Student: The surface this nanobody covers is an exposed strand and the face of a neighboring helix on a MoaD/ThiS family protein from Candidatus Bathyarchaeota.

The target sequence is: MKTINVKVKFIGIFKGALGGGEASIKLKEESPLRELIRELAKLSPRLGHMLIDPELGDPRPNAVILVNGMEITILNGLDTRMRNGDEVVLIPVTHGG

The starting nanobody, numbered sequentially rather than by an antibody scheme, is: EVQLVESGGGLVQPGRSLTLSCAASGFSVSDYSMGWYRQAPGKQRELVAAIYREVIFYADSVKGRFTISRDNAKNSIYLQMNSLRPEDTALYYCAAYDPDETGRMYWGQGTQVTVSS

How do they meet?

Tutor: The binder's CDR2 pairs its backbone with target Ser24 and Lys26 on the strand, while its side chains reach Glu39, Lys42 and Leu43 on the helix. CDR1 and CDR3 gather at that helix's end. All structures and outcomes here are model predictions, untested by experiment.

Student: Each trial is compared with the best design so far, the reference. What does Y52F in CDR2 do?

Tutor: It scores below the starting design. Binder Tyr52 rests against target Lys42 and Leu43, whereas phenylalanine keeps only Lys42. Binder Val55 also loses Leu43, and binder Arg53 comes near the like-charged Lys42. Removing the hydroxyl seems to unsettle the loop here.

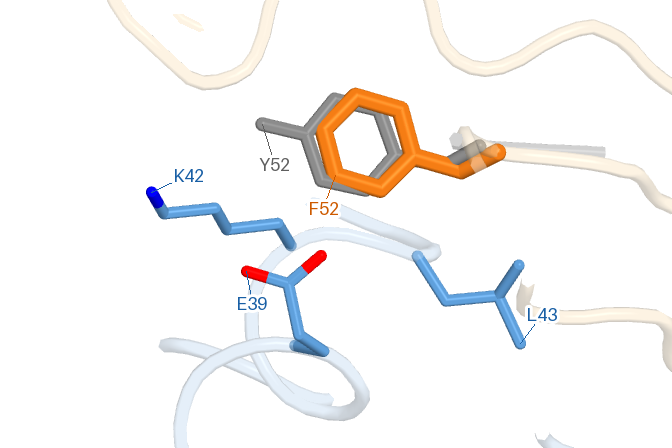
Y52F beside target Glu39, Lys42 and Leu43, with the old side chain gray, the new one orange and target residues blue. Throughout, dashed lines are the polar contacts of just the one model drawn; the text goes by what most predictions agree on, which may be fewer bonds.

Student: And Y58N, further along CDR2?

Tutor: Computed binding is about level, so the reference stays. The tyrosine only grazes target Glu22, and asparagine just brushes Glu22 and Ala23. Binder Tyr52 gains contact with target Glu39, while binder Asp60 loses its salt bridge to target Lys15, changes that may offset each other.

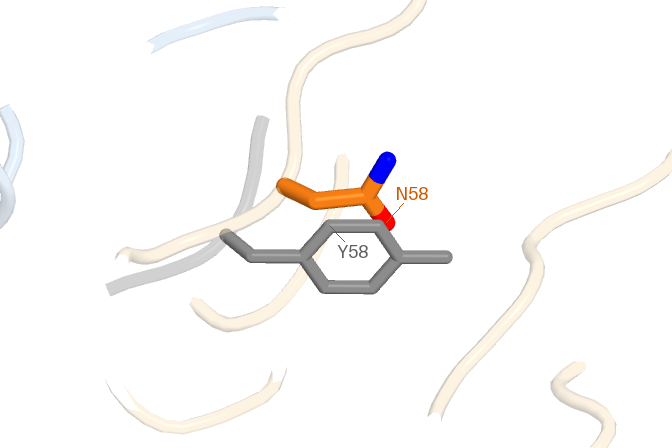
Y58N, with no target residue near enough to draw.

Student: What about F57K in the same loop?

Tutor: That is a large predicted loss. Binder Phe57 sits between the target's strand and helices, touching Leu18, Gly20, Glu22, Ala23 and Leu43. The lysine variant cannot be placed reliably, probably because a charged, flexible chain suits this largely nonpolar hollow poorly.

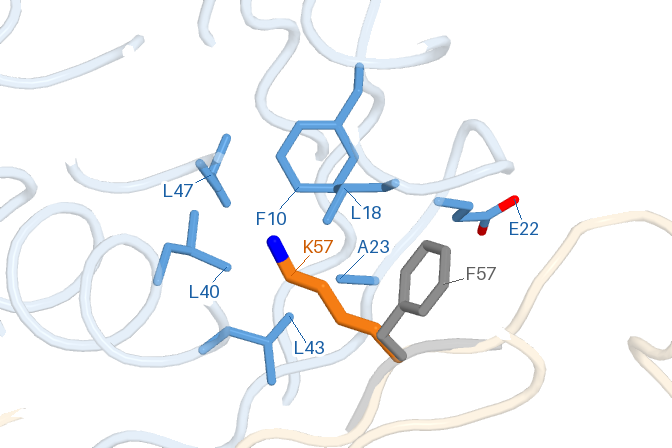
F57K laid onto the reference pose, with target Phe10, Leu18, Ala23 and Leu43.

Student: How does S33G in CDR1 fare?

Tutor: It scores far below the reference. Binder Ser33 hydrogen-bonds to the backbone of target Leu43, and with glycine no dependable complex emerges. Glycine removes the hydroxyl and loosens the backbone, and either could matter.

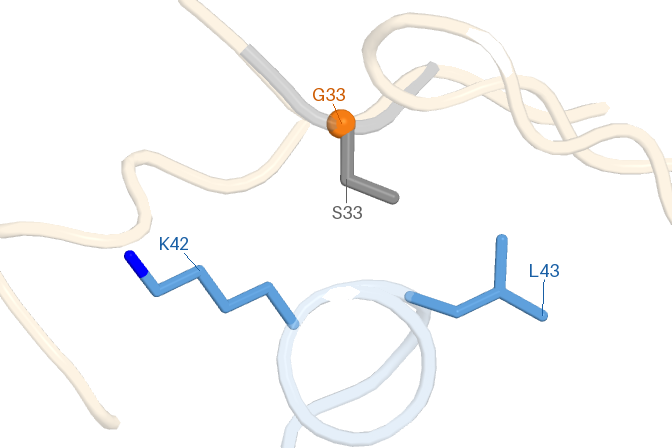
S33G overlaid on the reference pose, near target Lys42 and Leu43.

Student: What happens with F57Y?

Tutor: Computed binding goes down sharply. Tyrosine keeps the ring that lies against target Leu18 and Leu43, yet the binder's placement becomes uncertain. The added hydroxyl may be buried without a partner, a common cost in a greasy pocket.

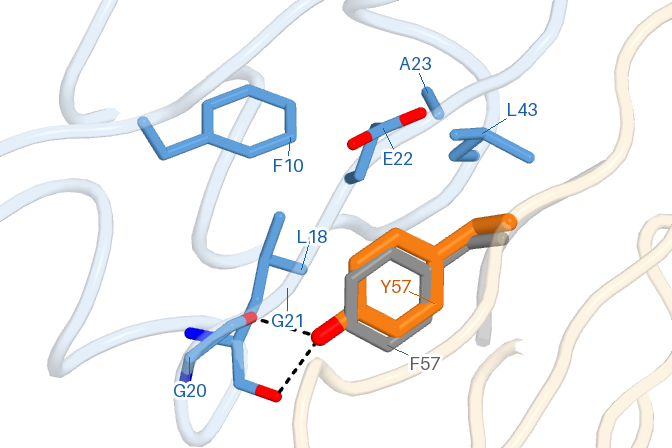
F57Y among target Phe10, Leu18, Ala23 and Leu43.

Student: And F57W?

Tutor: This variant is expected to be a much weaker binder. It has no trustworthy arrangement from which to read contacts. Tryptophan is aromatic and mostly nonpolar, but its double ring is plausibly too large for the space phenylalanine fills.

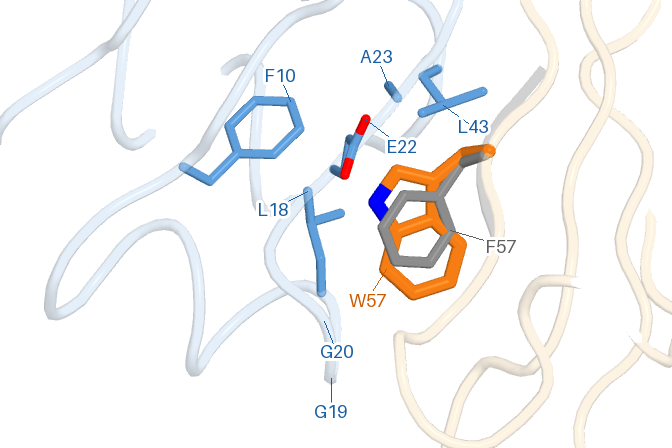
F57W placed on the reference pose, with target Phe10, Leu18, Ala23 and Leu43.

Student: What does the pair Y52F/Y58N give?

Tutor: It outperforms the start in silico and becomes the reference. Binder Phe52 now keeps both target Lys42 and Leu43, and binder Asn58 makes a backbone hydrogen bond with target Glu22, extending the strand pairing. Binder Ser33 also settles against Leu43, although binder Asp60 loses its contacts with target Lys15 and Gly20. Neither mutation helps alone, so the gain belongs to the pair, perhaps because together they let CDR2 fit strand and helix at once.

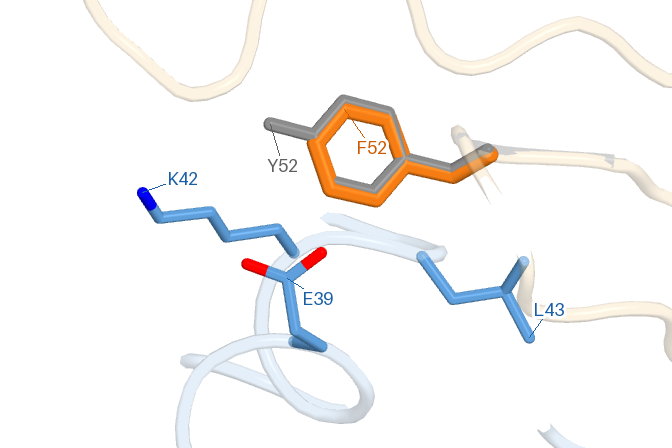
Y52F in the double mutant, with target Glu39, Lys42 and Leu43.

Student: On that background, what about M105Y in CDR3?

Tutor: It brings a predicted gain and is carried forward. Both side chains touch target Pro45, but a flat aromatic ring often stacks well on proline and is less flexible than methionine. Binder Phe52 also reaches target Glu39, and binder Asp60 adds a backbone hydrogen bond with target Gly20, so the benefit may extend beyond the mutated site.

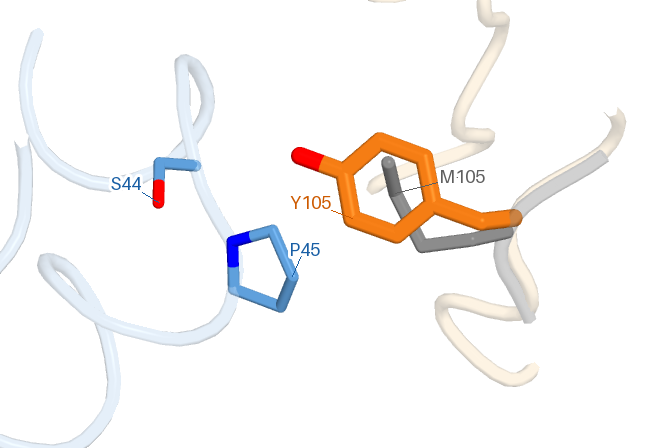
M105Y next to target Ser44 and Pro45.

Student: How does F57I compare?

Tutor: It underperforms badly in silico. In this reference, binder Phe57 touches target Phe10, Leu18, Gly21, Glu22, Ala23 and Leu43, while the isoleucine variant finds no convincing fit. Being hydrophobic appears insufficient, as a short, branched chain lacks the ring's reach and flatness.

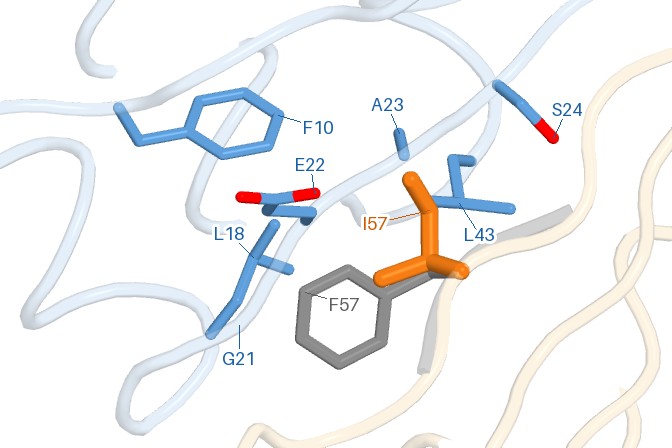
F57I laid onto the reference pose, amid target Phe10, Leu18, Ala23 and Leu43.

Student: What about A50Y, at the start of CDR2?

Tutor: Computed binding falls steeply. Binder Ala50 puts its methyl group against target Leu43, and with tyrosine the complex is poorly defined. There is probably no room for a ring where the proteins approach so closely.

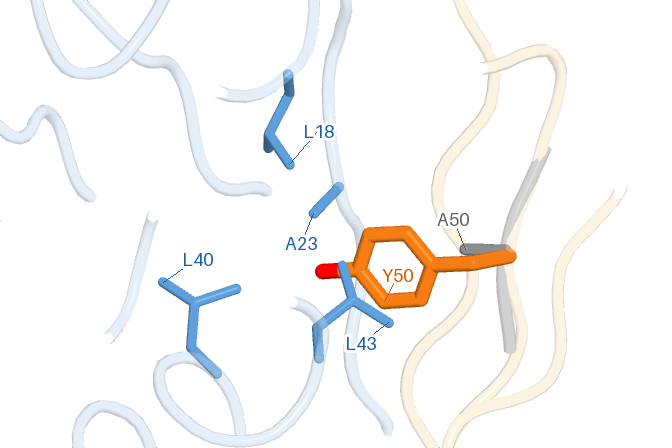
A50Y overlaid on the reference pose, with target Leu18, Ala23, Leu40 and Leu43.

Student: And N58Y, which restores the starting residue?

Tutor: It scores far below the reference. Binder Asn58 pairs with the backbone of target Glu22, whereas the revertant has no reliable placement. That bond uses main-chain atoms, so the side chain presumably acts indirectly, through local shape. The result agrees with Y52F alone: binder Phe52 does poorly alongside Tyr58. A swap that looks neutral in one background can matter greatly in another.

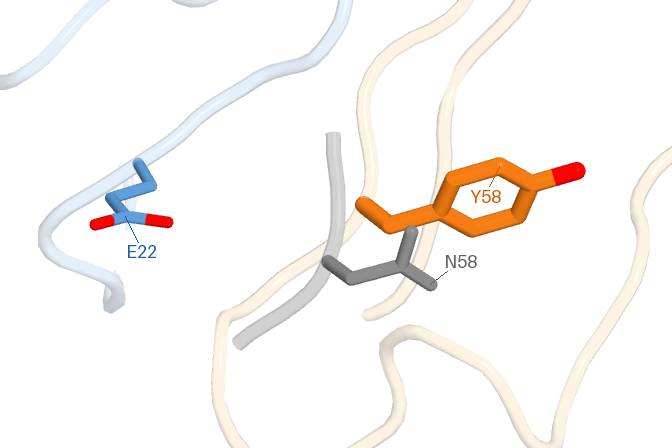
N58Y beside target Glu22.

Student: What does V55I in CDR2 do?

Tutor: The predicted loss is large. Isoleucine touches the same target residues as valine: Ile25, Glu39, Leu40 and Leu43. Elsewhere, binder Phe52, Asp60 and Asp100 lose their respective links to target Glu39, Gly20 and Lys42, while binder Phe57 and Lys63 gain contact with target Gly20 and Glu22. The extra carbon may nudge the binder out of position, though the local contacts do not explain so big a drop.

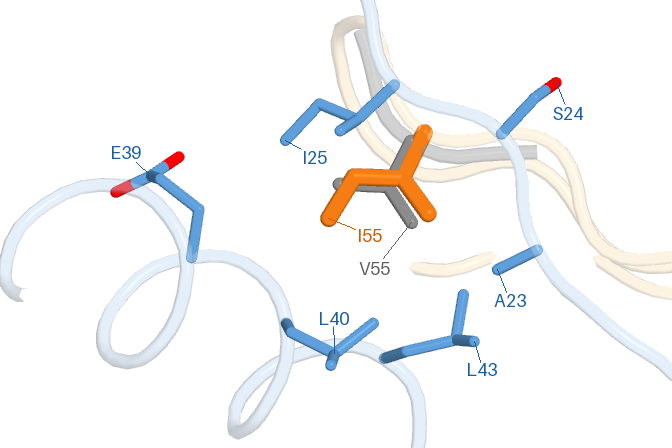
V55I among target Ile25, Glu39, Leu40 and Leu43.

Student: And V55A?

Tutor: It too is expected to bind much more weakly. Alanine keeps target Ile25 and Leu43 but no longer reaches Glu39 or Leu40, and binder Ser33, Ala50 and Phe52 all lose their packing against Leu43. With both a larger and a smaller side chain faring poorly, valine seems to match the available space.

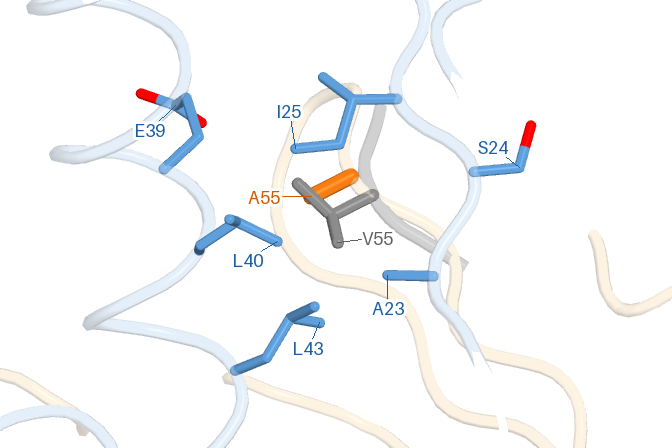
V55A with target Ile25, Glu39, Leu40 and Leu43.

Student: What about S33F/Y97N, spanning CDR1 and CDR3?

Tutor: The pair underperforms by a wide margin in silico. In the reference, binder Ser33 bonds to and rests on target Leu43, while binder Tyr97 covers target Ser44 and Pro45. The variant yields no credible complex. Phenylalanine could crowd the helix end and asparagine could leave it uncovered, but this trial cannot separate their effects.

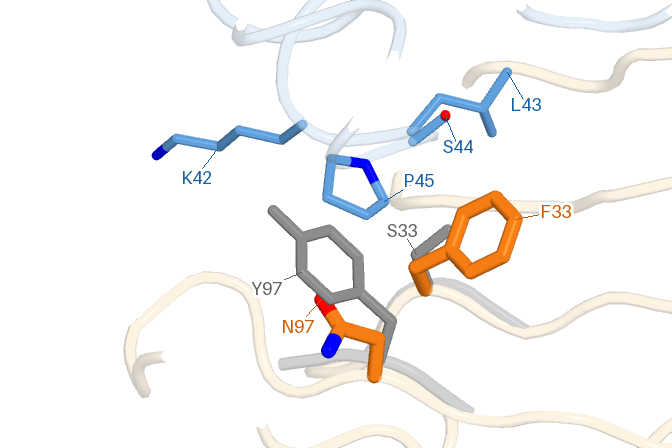
S33F/Y97N placed on the reference pose, with target Lys42, Leu43, Ser44 and Pro45.

Student: How does D100T in CDR3 fare?

Tutor: Computed binding goes far down. Binder Asp100 forms a salt bridge with target Lys42, which neutral threonine cannot make, and the variant's position is unresolved. The lost charge may contribute, but a branched residue could also reshape the loop, so the bridge need not be the cause.

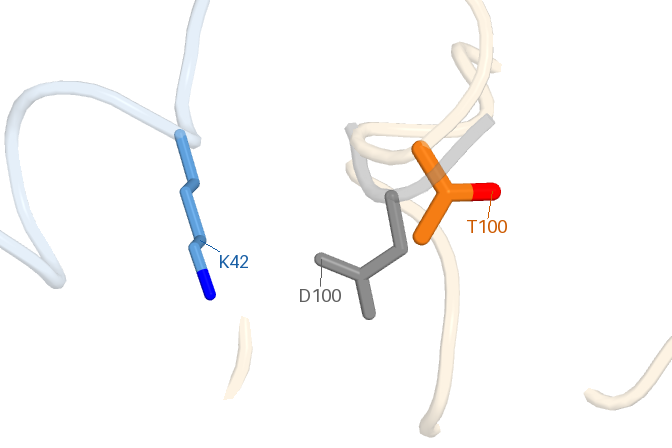
D100T laid onto the reference pose, near target Lys42.

Student: And G103K, also in CDR3?

Tutor: This is a large predicted loss. Binder Gly103 has no persistent contact with the target, and the lysine variant cannot be positioned with confidence, so contacts offer no explanation. Glycine may permit a turn that the loop needs.

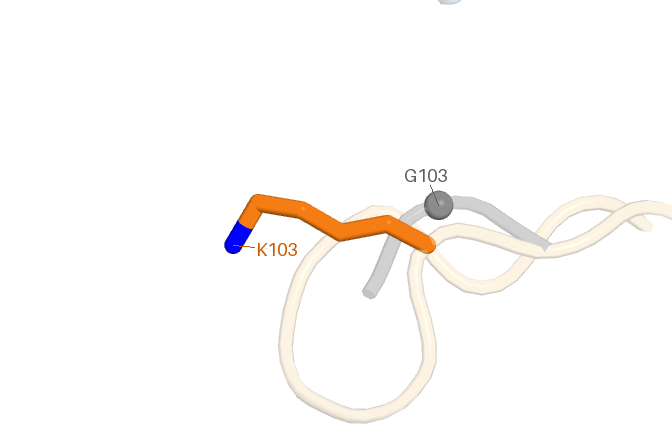
G103K overlaid on the reference pose, with no target residue close enough to show.

Student: What does I56Y in CDR2 do?

Tutor: It scores above the reference and replaces it. Both residues make the same backbone hydrogen bond with target Ser24, and no new contact accounts for the gain. Binder Phe52 even loses target Glu39, and binder Asp100 loses its salt bridge to target Lys42, which suggests that the bridge itself is dispensable.

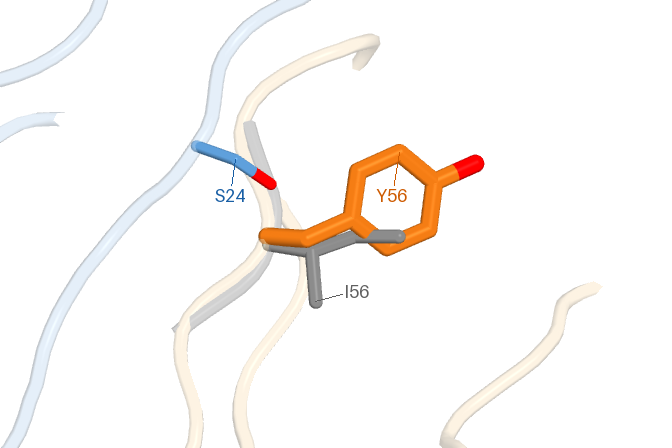
I56Y beside target Ser24.

Student: Which design ranks highest overall?

Tutor: The one carrying Y52F/I56Y/Y58N/M105Y, which is expected to be a much stronger binder than the start and has a confidently predicted interface.

Its sequence is: EVQLVESGGGLVQPGRSLTLSCAASGFSVSDYSMGWYRQAPGKQRELVAAIFREVYFNADSVKGRFTISRDNAKNSIYLQMNSLRPEDTALYYCAAYDPDETGRYYWGQGTQVTVSS

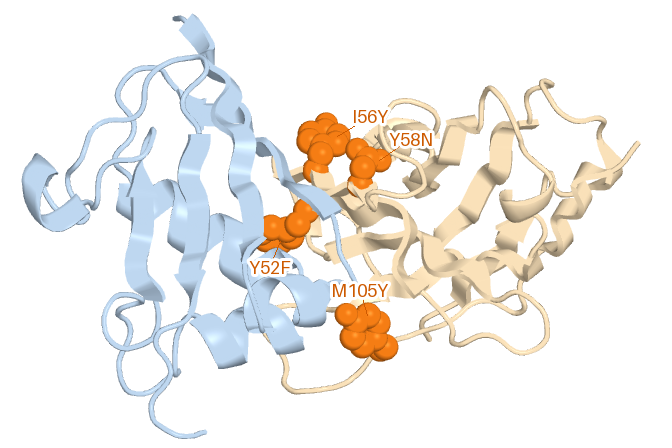
The whole final complex, with the target pale blue, the binder pale orange and side chains that differ from the start as orange spheres.

Student: So what does this target want from a binder?

Tutor: The predictions favor a closely fitted nonpolar core around target Leu43. On the binder, that means phenylalanine at 57, valine at 55, a small alanine at 50, and serine at 33 to bond with the target backbone.

Along the target strand, they favor backbone pairing from binder Glu54, Tyr56 and Asn58 to target Lys26, Ser24 and Glu22, with binder Phe52 and Asn58 taken together. At the helix end, the binder's aromatic Tyr97 and Tyr105 cover target Pro45. Salt bridges from binder Arg53 and Lys63 to target Glu39 and Glu22 flank the core, though no trial tests them directly.

The predictions disfavor charge, a hydroxyl or a different shape at binder position 57, resizing Val55, adding bulk at Ala50 and trimming Ser33 to glycine. They also favor keeping binder Asp100 and Gly103, which may support CDR3's shape even without steady contact with the target.